# Fitting a nanobody to a ligase C-terminal domain

How does a binder cover greasy side chains without stranding the charges beside them? That is the problem posed by this site on the AMP-dependent ligase C-terminal domain-containing protein of Thermalbibacter longus, where hydrophobic strand residues lie among acidic and basic neighbours. All structures and binding effects here are computed, not measured.

The target sequence: MGRVDDMFIVQGVNVFPSAVADVIASFKPRTTGEFQIRLPASGTRVDPPVPILVECGPQAGDLDELKRALQEAIRMKLIFRADVALVPQGELAPTGAMKRKVVVRADG

The starting nanobody: QVQLVESGGGLVQAGGSLRLSCAASGFTSSIEYMAWYRQAPGKEREWVAAIITLVGEPKYADSVKGRFTISRDNAKNTVYLQMNSLKPEDTAVYYCYVIANREYWGQGTQVTVSA

Predicted structure:
Amino acid sequence: MGRVDDMFIVQGVNVFPSAVADVIASFKPRTTGEFQIRLPASGTRVDPPVPILVECGPQAGDLDELKRALQEAIRMKLIFRADVALVPQGELAPTGAMKRKVVVRADG
Amino acid sequence: QVQLVESGGGLVQAGGSLRLSCAASGFTSSIEYMAWYRQAPGKEREWVAAIITLVGEPKYADSVKGRFTISRDNAKNTVYLQMNSLKPEDTAVYYCYVIANREYWGQGTQVTVSA
């Protein structure tokens, strides 16, 4: 079982990574569906914009438009502001024995 | 006009060092991702190192960790690859790669490491 306790709070809104996953997957094949939420510190409260890495899919198209569309979809459906960075396909794939990790925290 | 210009390649003996540069110019969109790939004769192009702009964190292929360092000069939109402790198996054409409004590739610079 993956990590189910990765919920975080953005200005009073509870955000579950699975909700983010659903939004990103809805853009396939412009995205691959792979993503990482990069949180800057420990704790559950996060200040917007929330950094999110998203893998480009094989039909990504115009990346400026895709970035804006993803950010708008998150804002409208999940009620928080994200700062999306698009990365090449395969960049976020899990390696070796490591489990898939969708929330990554900076040491702080 | 968007340009990626690599430099710094050459011939070096095993154990030596080279520093590659990739100057990015003409971009009107934010550069999201800067990386180095390499391609040895008869092999597929492989990823070497990258920096994701949003988080500033460098990443490396296992084969180069501890020997290569990727860095970026944001003021110049230039990415560097410091290559230390070079081995003959590092011989390849090294390509600069950028994601902005789309993906861009440089022309490549040859690195040859002699025994």

Numbering runs sequentially along each chain, with no antibody scheme. Each candidate changes the nanobody and is compared with the incumbent, the best design so far.

## 1. I99Y

The binder's I99, in CDR3, rests against the target's V87 and P88. What is the likely effect of I99Y?

A large predicted loss in binding. The candidate has no reliable placement on the target, perhaps because a rigid aromatic ring is too bulky for this spot. I99 stays.

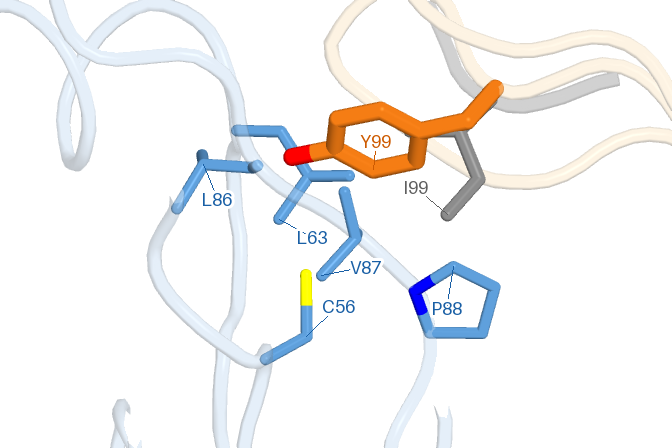
I99Y laid onto the earlier design's pose near target L63, V87 and P88, with the old side chain gray, the new one orange and target residues blue. These views use one predicted model apiece and draw its polar contacts as dashes; only those that persist from model to model count as bonds in the text.

## 2. Y33I

In CDR1, Y33 lies against the target's V87, P88 and E91 and hydrogen-bonds to E91. How does Y33I affect binding?

Very unfavourably, in the prediction, and the binding geometry becomes uncertain. Isoleucine is hydrophobic, but it probably cannot replace a broad ring with a polar tip. The change is dropped.

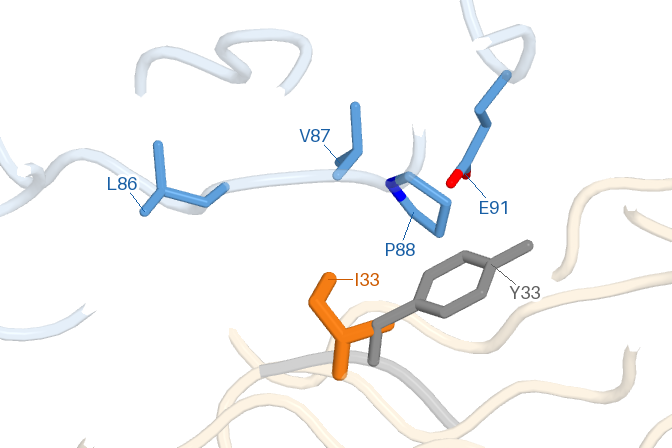
Y33I beside target V87, P88 and E91.

## 3. I99M

Back in CDR3, I99 touches the target's V87 and P88. Does the I99M candidate bind more tightly than the incumbent?

Yes, it is predicted to. M99 keeps those contacts and also reaches the target's C56, L63 and L86. A slender, flexible chain can plausibly follow a hydrophobic surface that tyrosine's ring cannot. This candidate becomes the incumbent.

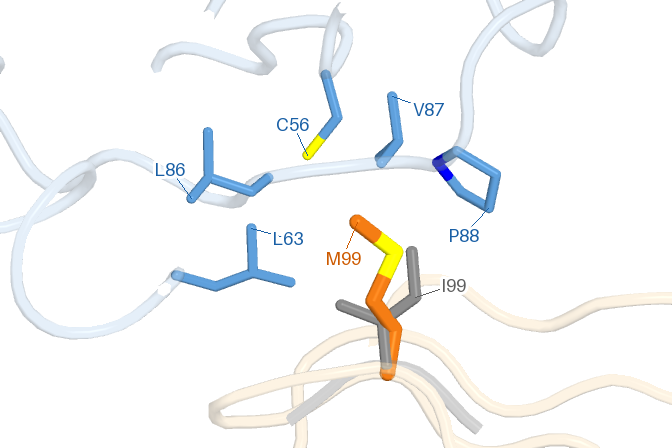
I99M among target C56, L63, L86, V87 and P88.

## 4. E57Y

E57, in CDR2, forms a salt bridge with R38 on a target strand. Is complex formation favoured or disfavoured by E57Y?

Disfavoured, as modelled. Y57 still lies against R38, but a neutral ring seems a poor substitute for an opposite charge. E57 is retained.

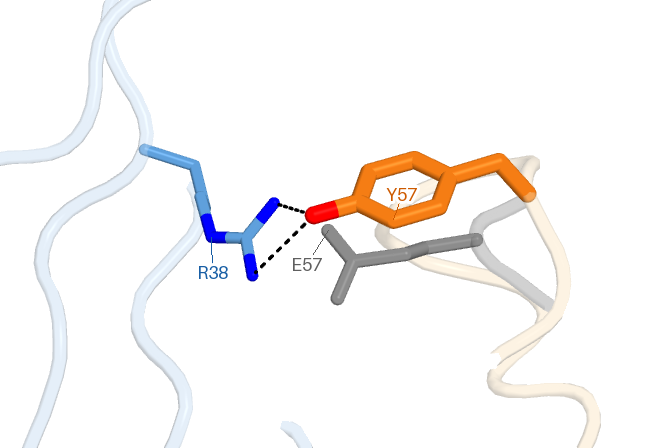
E57Y next to target R38.

## 5. A100P

The CDR3 residue A100 only grazes the target's helical L63 and D64. What is A100P likely to do?

Likely nothing much to binding. P100 brushes the same residues, while the binder's M99 loses touch with the target's C56. The loop apparently accepts proline's rigidity without profiting from it, and the incumbent stands.

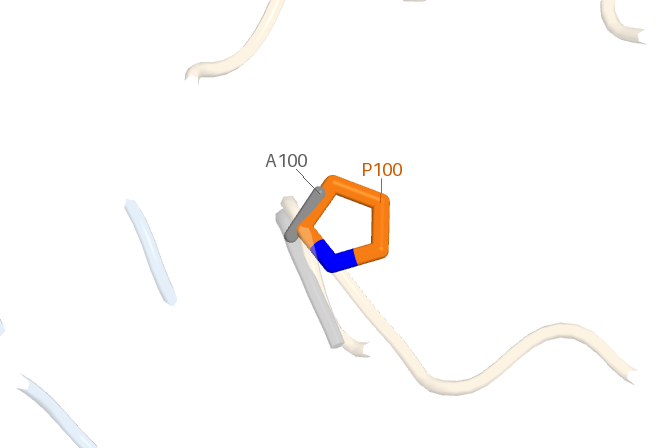
A100P, with no target residue close enough to be drawn.

## 6. N101M

The backbone of N101, also in CDR3, hydrogen-bonds to the backbone of the target's L63. How does binding respond to N101M?

It is predicted to suffer badly. Yet M101 keeps the backbone bond and adds contact with the target's D64, so the contacts do not explain the loss. A long, greasy chain may be unwelcome beside that acid. N101 stays.

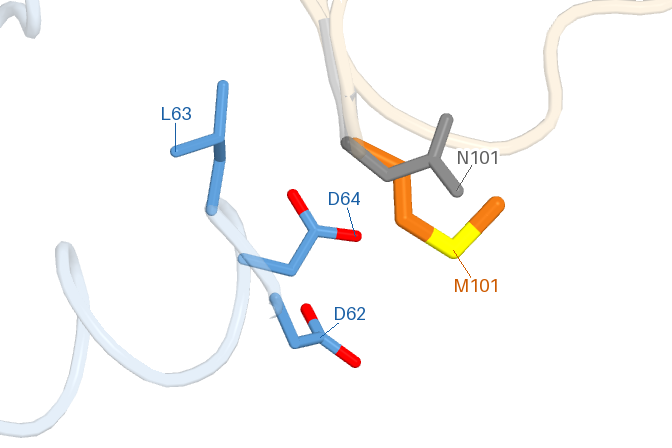
N101M near target D62, L63 and D64.

## 7. Y33M

The binder's Y33 covers the target's V87 and P88 and bonds to E91. Does Y33M give tighter binding than the incumbent?

No, far weaker binding is predicted, with no dependable docked structure. Methionine is flexible, but it offers neither a flat face nor a good hydrogen-bond donor, which may be why it cannot stand in. Tyrosine remains.

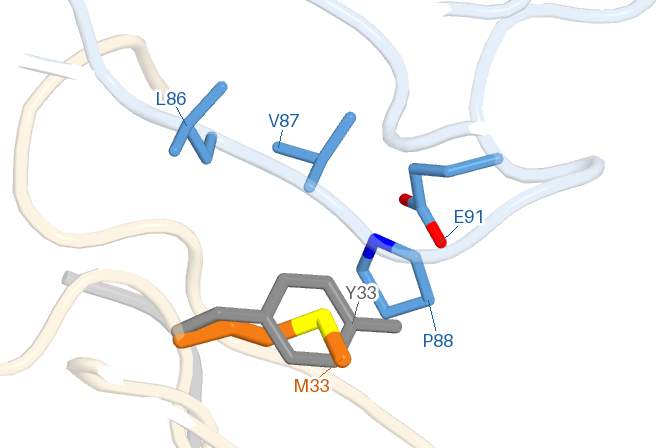
Y33M laid onto the earlier design's pose near target V87, P88 and E91.

## 8. E32D

E32, in CDR1, makes a salt bridge with K67 on a target helix. Does E32D favour or disfavour the complex?

It favours it, by the computation. D32 keeps the salt bridge, touches the target's A85 and hydrogen-bonds to the backbone of its L86. The binder's S30 also gains a hydrogen bond to K67. One methylene shorter, the acid seems better placed to engage helix and strand together. E32D joins I99M in the incumbent.

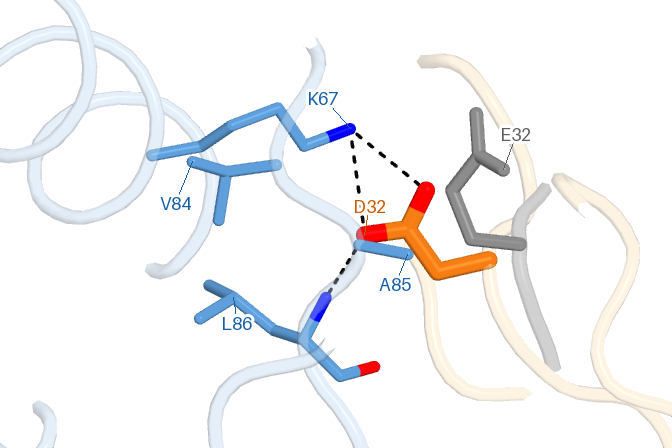
E32D with target K67, V84, A85 and L86.

## 9. A100S

The binder's A100 has only glancing contact with the target's L63 and D64. What is the likely effect of A100S?

No real change in predicted binding. S100 skims L63 alone, and its hydroxyl finds no steady partner on the target. As with proline, the position seems too peripheral to matter much. Alanine stays.

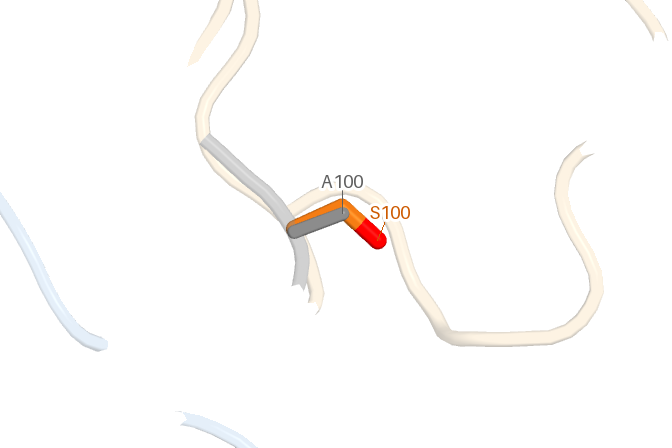
A100S, with no target residue near enough to appear.

## 10. S30T, Y33L and V55P

In CDR1, S30 hydrogen-bonds to the target's K67, and Y33 meets its V87, P88 and E91. In CDR2, V55 leans on its R38. How do S30T, Y33L and V55P together affect binding?

The predicted effect is strongly unfavourable, and no trustworthy arrangement emerges. Losing tyrosine could be enough, given the earlier changes there, but threonine's branching or proline's backbone constraint might contribute. Blame cannot be divided, and none is kept.

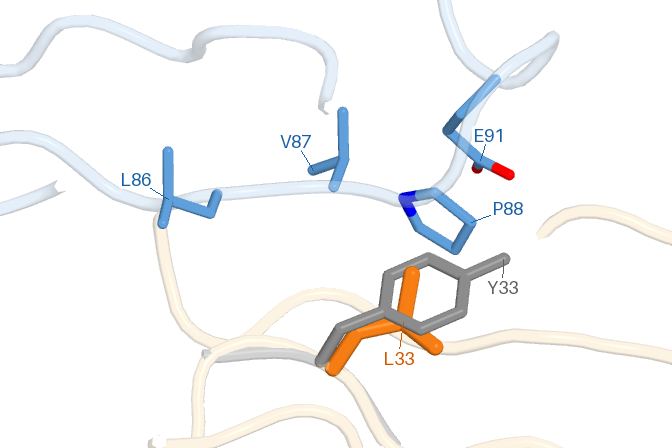
Y33L, one of this candidate's changes, beside target V87, P88 and E91.

## 11. Y33F

Y33 sets its ring against the target's V87 and P88 and hydrogen-bonds to E91. Does Y33F, which removes only the hydroxyl, bind more tightly than the incumbent?

No, it is expected to bind much less tightly, and its position on the target is unresolved. A ring alone appears insufficient, which points to the hydroxyl's bond with E91 as an important anchor. Y33 stays.

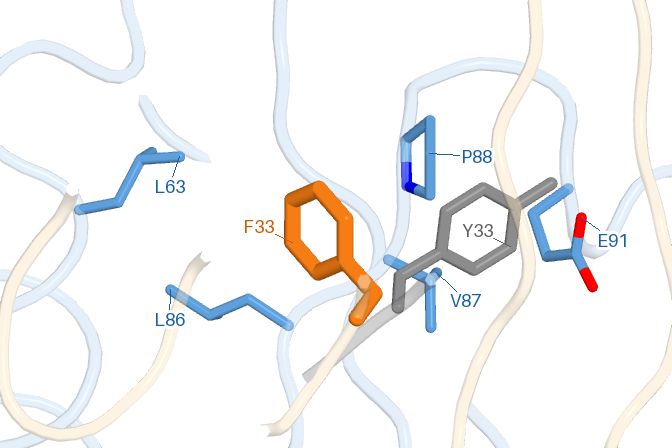
Y33F near target L63, V87, P88 and E91.

## 12. K59G

K59, in CDR2, lies along the target's E91, forming a salt bridge with its side chain and a hydrogen bond with its backbone. Is the complex favoured or disfavoured by K59G?

The prediction is that it is disfavoured. G59 makes no lasting contact with the target, and losing both charge and reach probably accounts for the drop. Lysine is retained.

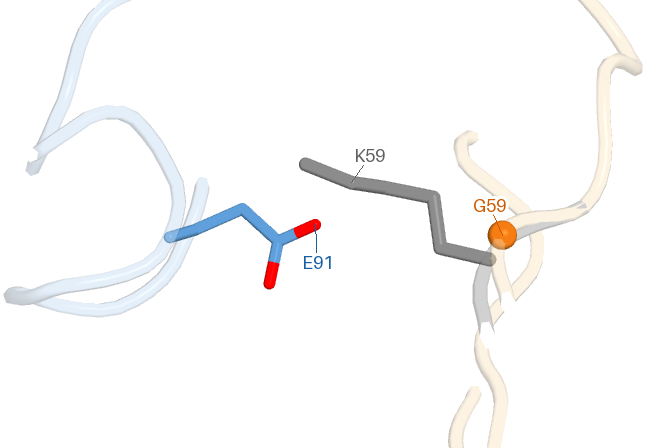
K59G opposite target E91.

## 13. Y33S

The binder's Y33 presents both a ring and a hydroxyl to the target's V87, P88 and E91. What is likely to follow from Y33S?

Likely a steep loss in binding, with no convincing model of the complex. Serine has a hydroxyl, but is presumably too short to deliver it to E91 or to cover the hydrophobic residues. The incumbent is unchanged.

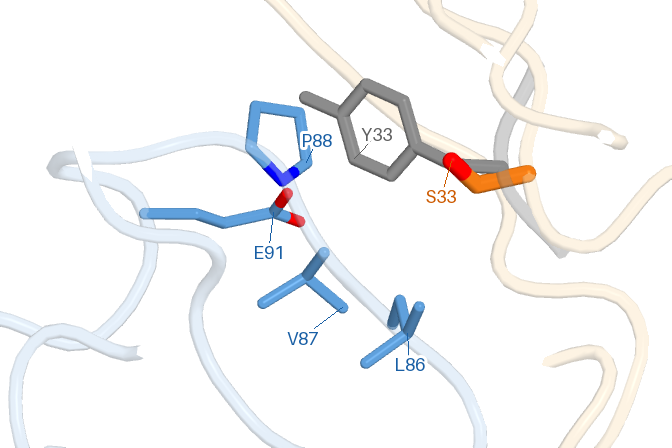
Y33S beside target V87, P88 and E91.

## 14. N101S

The binder's N101 holds the target's L63 through a bond between backbones. How does N101S bear on binding?

Neutrally: predicted binding is about the same. S101 preserves the bond, which needs no particular side chain. Set beside the methionine result, this suggests that a small polar residue suits the position. N101 is kept.

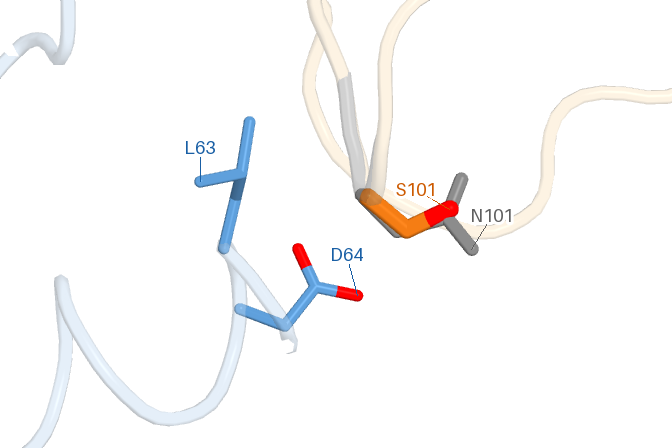
N101S near target L63 and D64.

## 15. T53V, K59R and M99I

In CDR2, T53 has no persistent target contact, while K59 pairs with the target's E91. In CDR3, M99 touches the target's C56, L63, L86, V87 and P88. Does a candidate with T53V, K59R and M99I bind more tightly than the incumbent?

Yes, tighter binding is predicted. V53 likewise stays clear of the target. R59 keeps the salt bridge and backbone bond to E91 but approaches the like charge of the target's R38, and I99 falls back to V87 and P88.

These contacts do not explain the gain, especially as methionine earlier beat isoleucine. Valine might help shape CDR2, but no single change can take the credit. All three enter the incumbent.

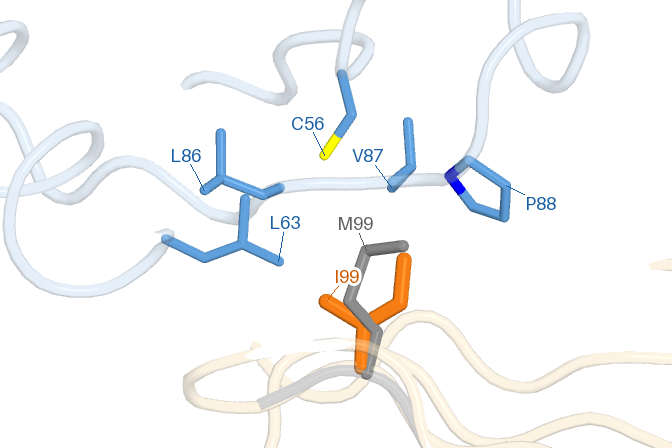
M99I, one of this candidate's changes, among target C56, L63, L86, V87 and P88.

## 16. R59K

The binder's R59 bonds to the target's E91 while sitting close to its R38. Does R59K favour or disfavour complex formation?

Neither, as far as the prediction can tell. K59 makes the same bonds, rests against E91 and avoids the close approach to R38. Either base seems to serve, so the preceding gain probably owes more to T53V, M99I or their combination. R59 stays.

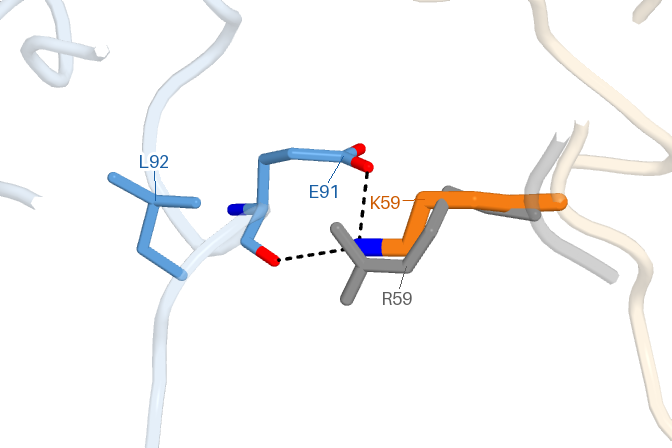
R59K beside target E91 and L92.

## What the target wants

The best design is candidate 15, which differs from the start by E32D, T53V and K59R. It is predicted to bind far better than the starting nanobody, with a confidently modelled interface.

Its sequence: QVQLVESGGGLVQAGGSLRLSCAASGFTSSIDYMAWYRQAPGKEREWVAAIIVLVGEPRYADSVKGRFTISRDNAKNTVYLQMNSLKPEDTAVYYCYVIANREYWGQGTQVTVSA

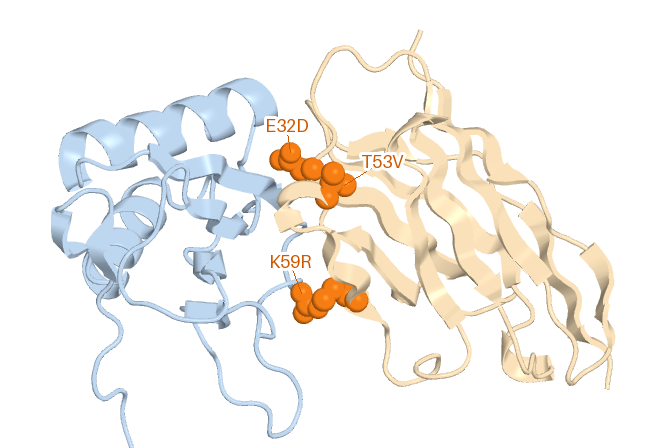
The whole final complex, with the target pale blue, the binder pale orange and side chains that differ from the start as orange spheres.

Above all, the predictions favour tyrosine at binder position 33, with a ring for the target's V87 and P88 and a hydroxyl for E91. Position 99 shares that hydrophobic patch and suits isoleucine or methionine, with the preference apparently depending on the rest of the design. The binder's I52 and L54 cover the target's strands, at L53 and V87 and at P51, D83 and A85 respectively, though neither was varied.

Around this core, the predictions favour complementary charges: aspartate at binder position 32 for the target's K67 and L86 backbone, glutamate at 57 for R38, and lysine or arginine at 59 for E91. The binder's S29 and S30 add hydrogen bonds to the target's D64 and K67. Position 101 bonds through its backbone and accepts asparagine or serine, while 100 tolerates alanine, proline or serine.

The changes to avoid, on these predictions, are replacing Y33, putting a bulky ring at 99 or a long hydrophobic chain at 101, and giving up the salt bridges at 57 and 59.